# Interface mutations in a nanobody designed against an Akkermansia flavodoxin-like domain

Target, a flavodoxin-like domain-containing protein from Akkermansia: MEITIIYGTETGNSESLAQDARAKLTKLGHQAKVVDMEGMTVEQLKNAGTLLVITSTWGDGEPPTNAEALHQELKDSSEDLSEVSYAVFALGDEFYENFCQAGKDFDSFLECLKAQRLLPVVLSNGDHDDTFPEWVDAIAEKLS

Starting nanobody (VHH): EVQLVESGGGLVQAGGSLRLSCVASGIIDELKYQAWYRQPPGNERDWVATIDRSGTYYADSVKGRFTVSRDNAKNTLYLQMNSLEPEDTATYYCWDLSQIIWGQGTLVTVSS

Predicted structure:
Amino acid sequence: MEITIIYGTETGNSESLAQDARAKLTKLGHQAKVVDMEGMTVEQLKNAGTLLVITSTWGDGEPPTNAEALHQELKDSSEDLSEVSYAVFALGDEFYENFCQAGKDFDSFLECLKAQRLLPVVLSNGDHDDTFPEWVDAIAEKLS
Amino acid sequence: EVQLVESGGGLVQAGGSLRLSCVASGIIDELKYQAWYRQPPGNERDWVATIDRSGTYYADSVKGRFTVSRDNAKNTLYLQMNSLEPEDTATYYCWDLSQIIWGQGTLVTVSS
């Protein structure tokens, strides 16, 4: 199955998780690639196949710097993403307000553009060591 | 193989409390990601609270009022809801990430 994994990060955590997901899904026989959100447009998402979104939240609920353009474009878009299946993994810290807001935004924007949700958004609070592999396993099960 | 069944919903006045239960029909790994969601009438299903290996965490709108917990001997996930407001009116669903399953839902109606 063709899988596009996009990440939004300030500190590299989301990118590292994206690479882990790619490795596991490739080992299971999928064609997975990791793409930095900074270069991604909504038009390109139309051909993503299965889209996995891994992102943190910064500031007062804002997306990371590399995710800002795509976040804004998705919010303003009227594109039809009904051919795209997706799932979102959000990295957050409950100490700050607007917990996991960037991830929740991506989940909502994609649904509004008619993308097909594979799993409800998965939220993590600081420690994602156990939940992230669980999420990748759930994705693999949905695609099998 | 595993089914989730919610119960405990009902009609309650604003300021009241309810305790929701979600009983699993099979063995659920007690350290895995389980969550409560709710769907207000005419709206999308929204995240409410999660319990996982690292602990519990909550949507901003329910923090301080709701508590999620588990009783592994009974294969049951709980949501204690205090200081209920009319905006809490919704069908409440439990969800298990590992099994990729939803419960059937239990309706909570909070009257003013």

The site on the target comprised a strand (Val122 to Asn125), nearby loop residues (Glu94, Phe99, Pro120) and an acid-rich helical stretch (Asp130 to Lys142). All three nanobody CDRs and several framework residues contacted it. Numbering is sequential along each chain, with no antibody scheme applied.

All structures and binding outcomes were computed, and none was measured. Each candidate was made by mutating the running best, initially the starting nanobody, and was compared with it.

## 1. p.Arg53Lys

For p.Arg53Lys in CDR2, the predicted call was no difference. Arginine had packed against target Asp130 and formed a salt bridge with it. Lysine kept only the bridge, suggesting that the extra packing mattered little. Arg53 was retained.

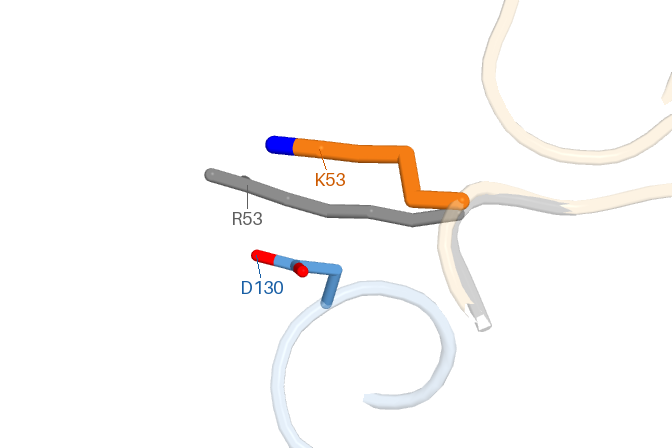
p.Arg53Lys beside target Asp130, with the old side chain gray, the new one orange and target residues blue, as in all close-ups. These views use one predicted model apiece and draw its polar contacts as dashes; the text follows the consensus of the predictions, so the two can differ.

## 2. p.Tyr33Asp and p.Ile100Val

The variant with p.Tyr33Asp (CDR1) and p.Ile100Val (CDR3) was predicted to be a far worse binder than the running best. No reliable complex emerged. Tyr33 had packed on target Val122 and Thr131 and hydrogen-bonded to the Leu123 backbone, while Ile100 had rested on target Ala138, Glu141 and Lys142. Both replacements removed nonpolar surface, and aspartate added negative charge near an acidic helix, but their effects could not be separated.

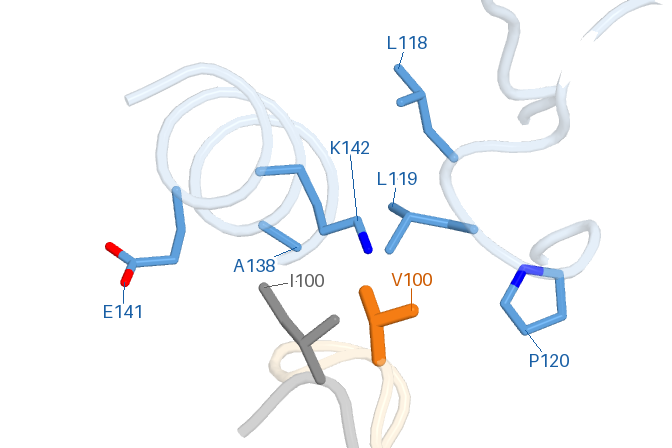
p.Ile100Val near target Ala138, Glu141 and Lys142, with the variant laid onto the earlier pose.

## 3. p.Arg53Tyr and p.Ser98Ile

With p.Arg53Tyr (CDR2) and p.Ser98Ile (CDR3), predicted binding weakened. Tyr53 packed on target Asp130, Thr131 and Glu134 and hydrogen-bonded to Glu134, but could not replace the salt bridge. Ile98 still touched Glu134, without serine's hydrogen bonds. Binder Lys32, Tyr33 and Asp52 also lost contacts with this helix, so the new packing apparently failed to offset wider losses.

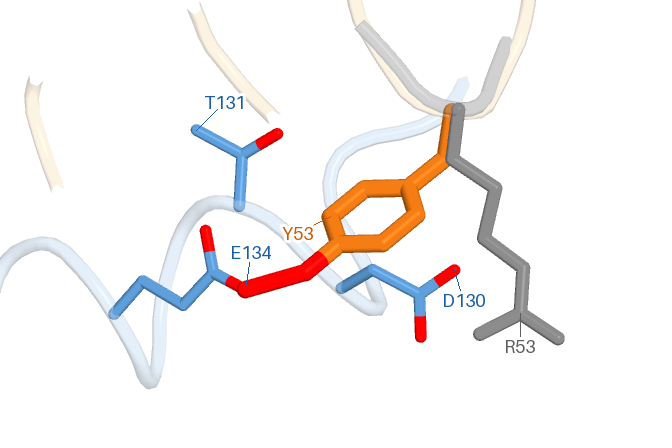
p.Arg53Tyr beside target Asp130, Thr131 and Glu134.

## 4. p.Tyr33Lys

The p.Tyr33Lys variant was predicted to be much the weaker binder. It could not be placed on the target with confidence. This single mutation isolated position 33, where a positive charge was no substitute despite the nearby acids. Tyrosine probably suited the site because its ring covered target Val122 while its hydroxyl could reach the Leu123 backbone.

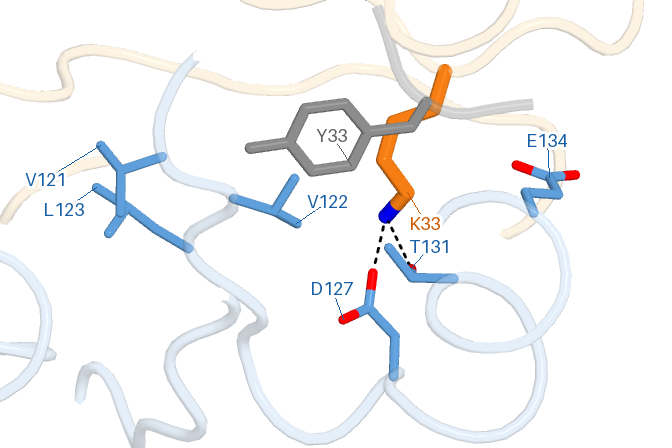
p.Tyr33Lys near target Val122, Leu123, Thr131 and Glu134.

## 5. p.Tyr57Asp

Incorporating p.Tyr57Asp in CDR2 was not expected to alter affinity appreciably. Tyrosine had spanned target Glu94, Phe99 and Leu123 to Asn125, with a hydrogen bond to the Leu123 backbone. Aspartate packed only on Phe99 and Asn125, hydrogen-bonding to the latter, and sat close to the like-charged Glu94. Binder Tyr58 lost its backbone bond to Glu94. The contacts did not explain why these losses cost so little. The starting design remained the running best.

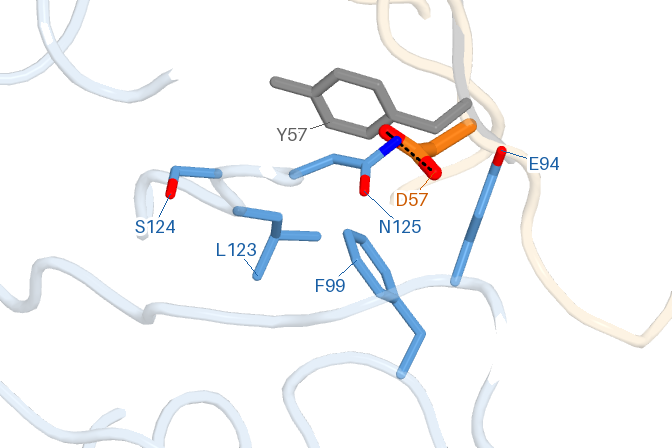
p.Tyr57Asp among target Glu94, Phe99 and Leu123 to Asn125.

## 6. p.Leu97Gln and p.Ser98Glu

For p.Leu97Gln with p.Ser98Glu, both in CDR3, the predicted call was far worse. No dependable binding mode was found. Leu97 had nestled among target Val122, Glu134 and Trp135, and Ser98 had hydrogen-bonded to Glu134. A polar amide in that largely nonpolar patch, or an acid facing Glu134, could have been responsible.

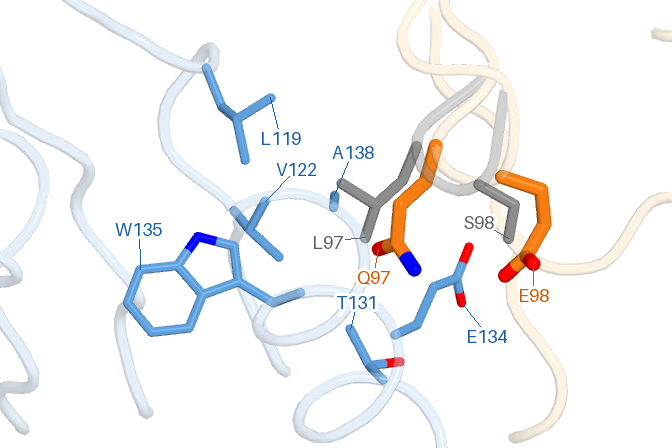
p.Leu97Gln and p.Ser98Glu near target Val122, Glu134 and Trp135, with the variant laid onto the earlier pose.

## 7. p.Tyr57Gln

The p.Tyr57Gln variant was predicted to be a better binder than the running best. Glutamine gave up the contacts with target Leu123 and Ser124, but packed on Phe99 and Asn125 and hydrogen-bonded to Glu94. Binder Ser54 gained a bond to the target Asn125 backbone, while Tyr37 and Tyr58 lost theirs to target Val121 and Glu94, respectively. Unlike aspartate, a neutral amide can donate a hydrogen bond to Glu94, which may explain the gain. This candidate became the running best.

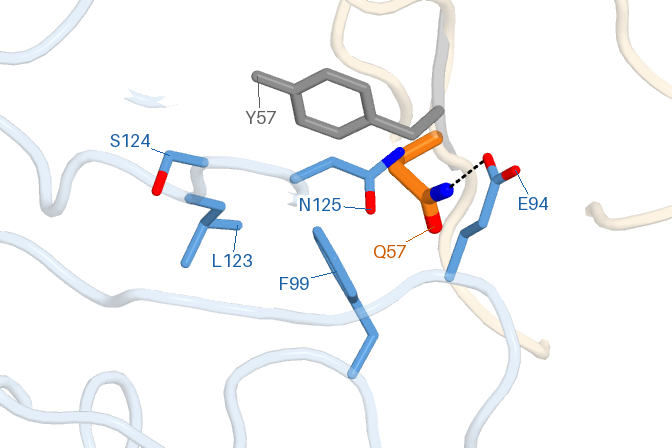
p.Tyr57Gln among target Glu94, Phe99 and Leu123 to Asn125.

## 8. p.Leu97Tyr and p.Ser98Glu

With p.Leu97Tyr and p.Ser98Glu, predicted binding weakened sharply. The complex could not be modelled reliably. Tyrosine may have been too bulky for leucine's place against target Val122 and Trp135. However, Glu98 was shared with candidate 6, so repulsion from target Glu134 could have accounted for both results.

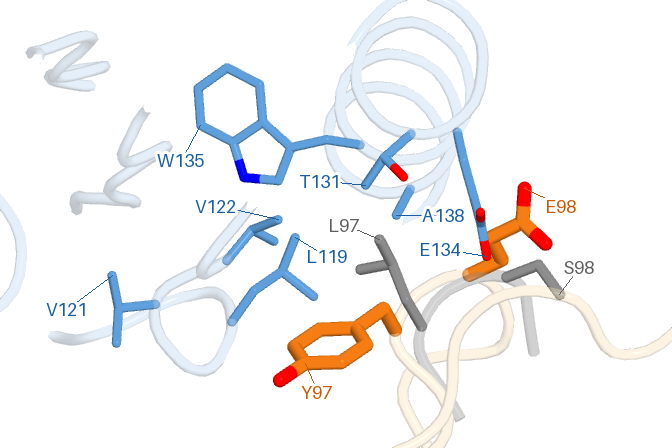
p.Leu97Tyr and p.Ser98Glu near target Val122, Glu134 and Trp135, with the variant laid onto the earlier pose.

## 9. p.Tyr33Glu and p.Gln57Tyr

Combining p.Tyr33Glu with p.Gln57Tyr gave what was predicted to be much the weaker binder. It had no well-defined placement. The reversion at 57 undid candidate 7, but the starting design had docked with Tyr57. Glu33 was therefore the likelier cause, having replaced the ring over target Val122 with an acid near Glu134.

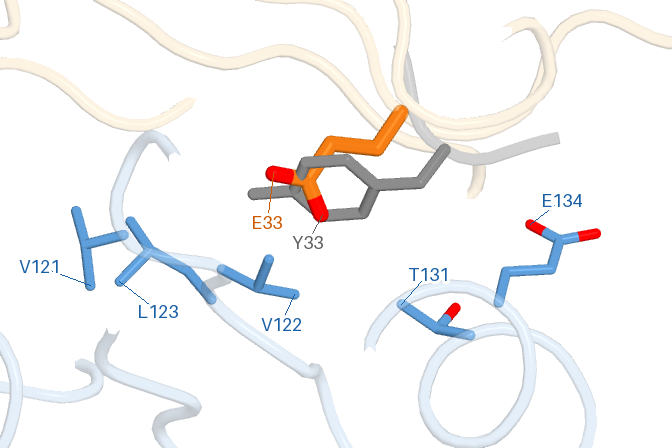
p.Tyr33Glu near target Val122, Leu123, Thr131 and Glu134.

## 10. p.Tyr33Pro and p.Asp52Leu

Incorporating p.Tyr33Pro and p.Asp52Leu (CDR2) was expected to reduce affinity greatly. The nanobody adopted a different pose. Pro33 lay on target Ala138, and Leu52 packed on target Val122 and Glu134, whereas Asp52 had only grazed Thr131. Proline has neither an aromatic ring nor a backbone hydrogen-bond donor, so the shift plausibly reflected the loss of Tyr33 as an anchor, although Leu52 may have contributed.

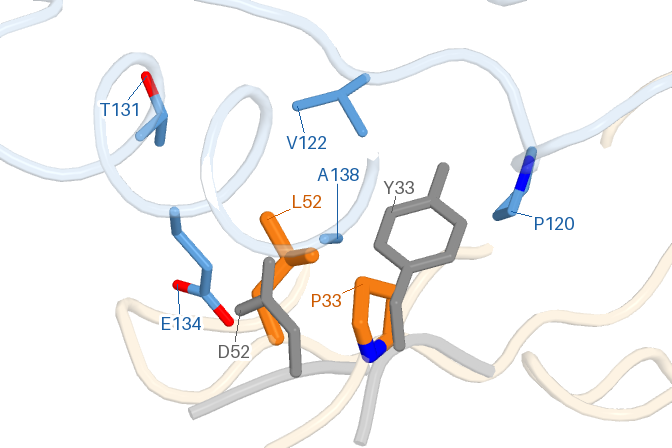
p.Tyr33Pro and p.Asp52Leu near target Val122, Glu134 and Ala138, with the old binder laid onto the new pose.

## 11. p.Lys32Ser and p.Gln57Leu

For p.Lys32Ser (CDR1) with p.Gln57Leu, the predicted call was worse. Ser32 hydrogen-bonded to target Glu134, on which lysine had packed. Leu57 packed on target Phe99, Ser124 and Asn125 but could not bond to Glu94, and binder Ser54 lost its bond to Asn125. Binder Tyr37 and Asp60 gained bonds to the target backbone. The lost CDR2 bonds may have outweighed these gains, though neither mutation was isolated.

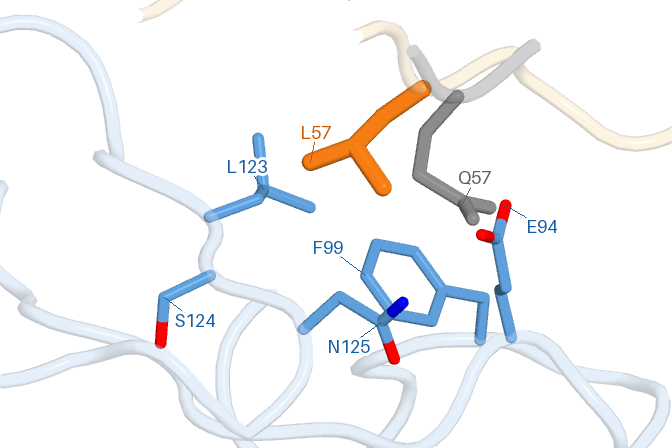
p.Gln57Leu among target Glu94, Phe99 and Leu123 to Asn125.

## 12. p.Lys32Arg and p.Thr50Ser

The variant with p.Lys32Arg and p.Thr50Ser (CDR2) was predicted to be a worse binder than the running best. Arg32 packed on target Glu134 as lysine had, and Ser50, like threonine, only brushed target Leu123. Binder Tyr37, Asp60 and Lys63 gained bonds to the target backbone, while Ser54 lost one. These contacts offered no clear explanation for the decline.

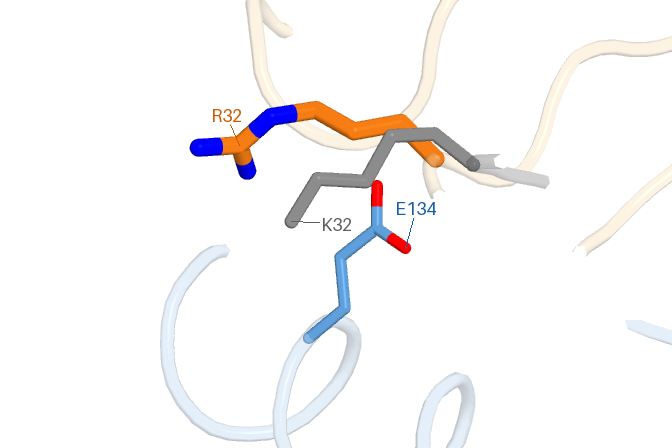
p.Lys32Arg beside target Glu134.

## 13. p.Thr50Ile and p.Leu97Phe

With p.Thr50Ile and p.Leu97Phe, predicted binding fell steeply. No trustworthy pose was obtained. Phenylalanine preserved the nonpolar character of position 97, so its rigid ring may simply have fitted poorly between target Val122 and Trp135. Isoleucine could also have disturbed position 50, where threonine had made only marginal contact with target Leu123.

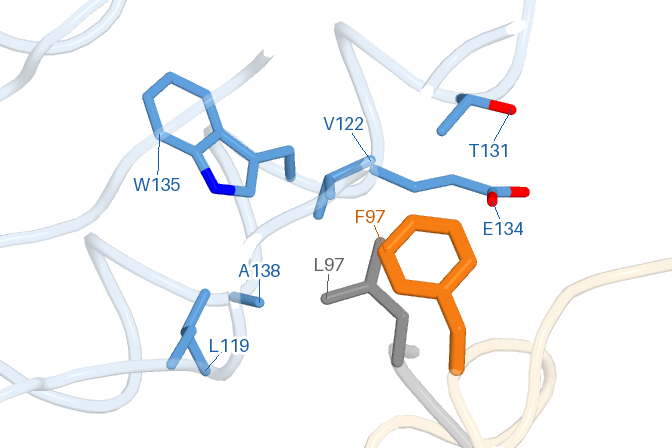
p.Leu97Phe near target Val122, Glu134 and Trp135.

## 14. p.Lys32Asn and p.Ser98Ala

The variant carrying p.Lys32Asn and p.Ser98Ala was predicted to be the stronger binder. Asn32 kept the packing on target Glu134 and added hydrogen bonds to it and to Thr131. Ala98 still packed on Glu134, without the backbone bond seen with serine, and binder Asp96 no longer lay close to that like charge. Better polar pairing along the helix was a plausible cause, though the credit could not be divided. Both mutations joined Gln57 in the running best.

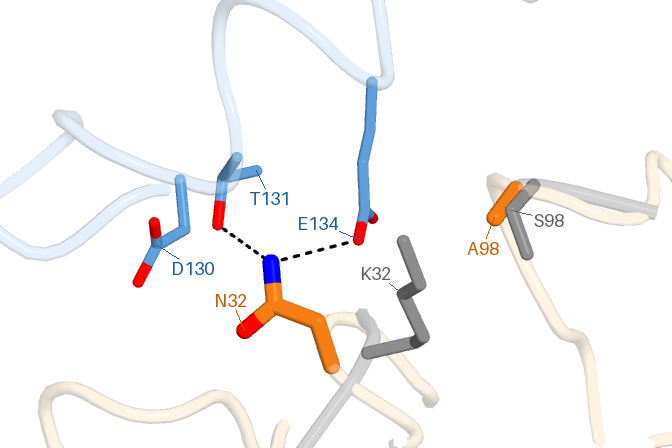
p.Lys32Asn and p.Ser98Ala beside target Asp130, Thr131 and Glu134.

## 15. p.Gln57Val and p.Leu97His

Incorporating p.Gln57Val and p.Leu97His was expected to reduce affinity severely. The variant did not dock convincingly. Valine shortened a side chain that had been packing on target Glu94 and Phe99, and histidine brought a polar ring to the Val122 and Trp135 patch. Position 57 had tolerated varied side chains, making His97 the more probable cause.

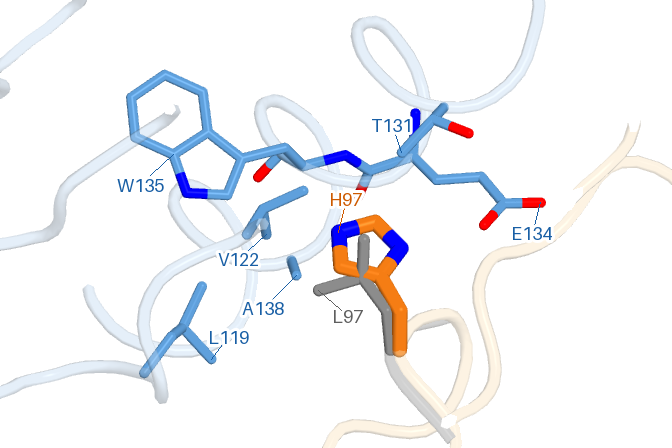
p.Leu97His near target Val122, Glu134 and Trp135, with the variant laid onto the earlier pose.

## 16. p.Asp29Lys and p.Gln57Trp

For p.Asp29Lys (CDR1) with p.Gln57Trp, the predicted call was better. Asp29 had made no stable target contact, whereas Lys29 formed a salt bridge with target Glu141. Trp57 extended glutamine's packing on target Glu94 and Phe99 across Leu123 to Asn125, and hydrogen-bonded to the Leu123 backbone. Binder Tyr33 regained its backbone bond to target Glu134, while Asn32 lost its bond there and Trp47 lost contact with target Lys104. Either the charge pairing or the broad indole ring could have driven the gain. Both mutations were carried forward.

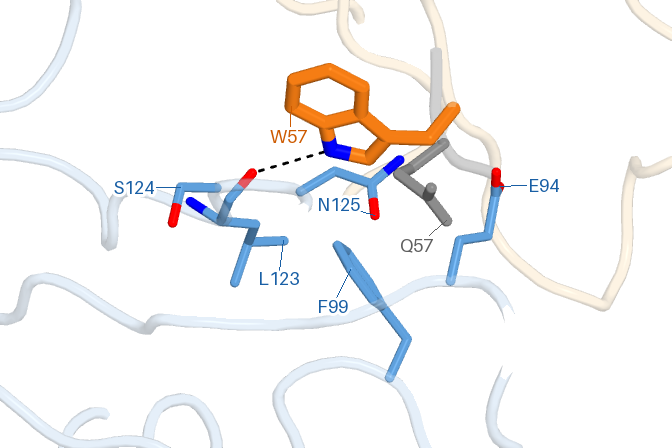
p.Gln57Trp among target Glu94, Phe99 and Leu123 to Asn125.

## 17. p.Arg53Glu and p.Ile100Phe

The variant with p.Arg53Glu and p.Ile100Phe was predicted to be a worse binder than the running best. Glu53 turned the salt bridge with target Asp130 into a close pairing of like charges. Phe100 kept target Ala138 and Glu141 but lost Lys142. At target Glu134, binder Asn32 traded packing for a hydrogen bond and Tyr33 lost its backbone bond. Charge reversal was the simplest explanation, but it was not tested alone.

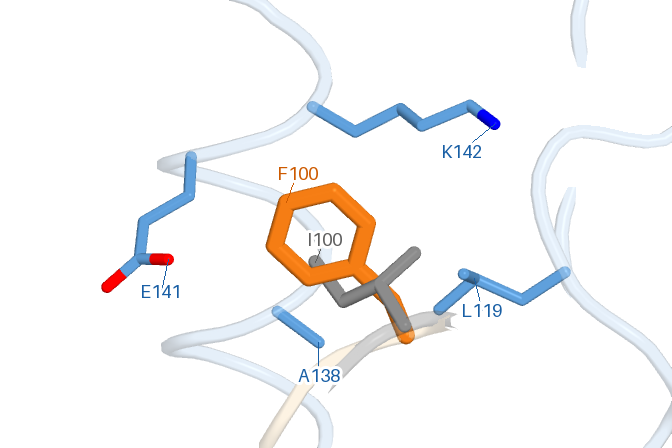
p.Ile100Phe near target Ala138, Glu141 and Lys142.

## 18. p.Asp52Tyr and p.Leu97Ile

With p.Asp52Tyr and p.Leu97Ile, predicted binding weakened greatly. Tyr52 replaced aspartate's hydrogen bond to target Thr131 with packing on Asp130 and Thr131 and a bond to the Asp130 backbone. Ile97 kept target Glu134 and Trp135 but lost Val122. Binder Tyr37 gained contacts, Asn32 switched its bond from target Thr131 to Glu134, and Tyr33 and Ser54 each lost a contact. Crowding at 52 or altered branching at 97 may have unsettled the fit.

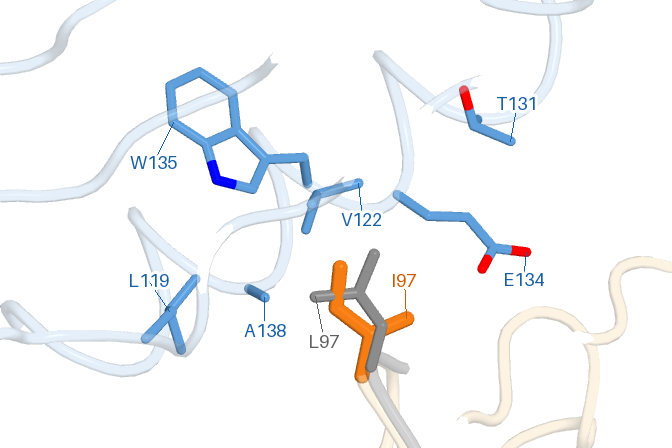
p.Leu97Ile near target Val122, Glu134 and Trp135.

## Overall result and target preferences

Candidate 16 was the best design, and was predicted to bind far better than the start, with a confidently modelled interface. It carried p.Asp29Lys, p.Lys32Asn, p.Tyr57Trp and p.Ser98Ala.

Final nanobody: EVQLVESGGGLVQAGGSLRLSCVASGIIKELNYQAWYRQPPGNERDWVATIDRSGTWYADSVKGRFTVSRDNAKNTLYLQMNSLEPEDTATYYCWDLAQIIWGQGTLVTVSS

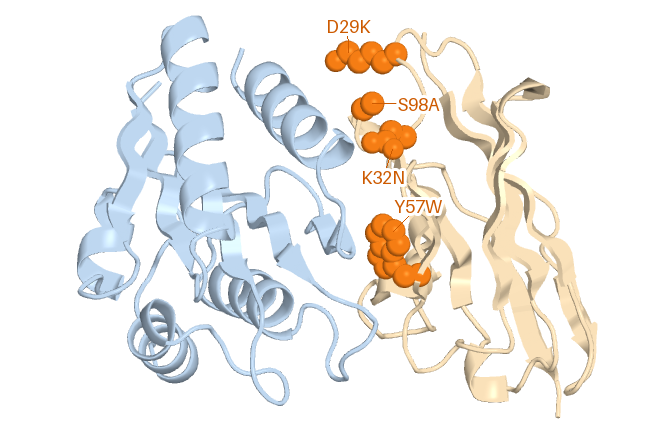
The final complex, with the target pale blue, the binder pale orange and side chains differing from the start as orange spheres.

The predictions favored a core of binder Tyr33 and Leu97 around target Val122, with tyrosine bonding to the Leu123 backbone and leucine meeting Trp135. Every candidate that replaced either fared far worse, although Leu97 was never mutated alone. Binder Trp47, Trp95, Ile100 and Trp102 supplied the surrounding packing.

Along the target's acidic helix, the favored binder residues were Arg or Lys at 53 for Asp130, Lys29 for Glu141, Asn32 and Asp52 as hydrogen-bonding partners for Thr131, and a small, uncharged Ala98 against Glu134. Position 57 was more permissive. The gains there came with glutamine and, alongside Lys29, tryptophan, both able to pack on target Phe99 and donate a hydrogen bond.

On evidence largely from paired mutations, the predictions favored avoiding acids at binder positions 33, 53 and 98, bulky hydrophobic residues at 52, and any replacement of Tyr33 or Leu97.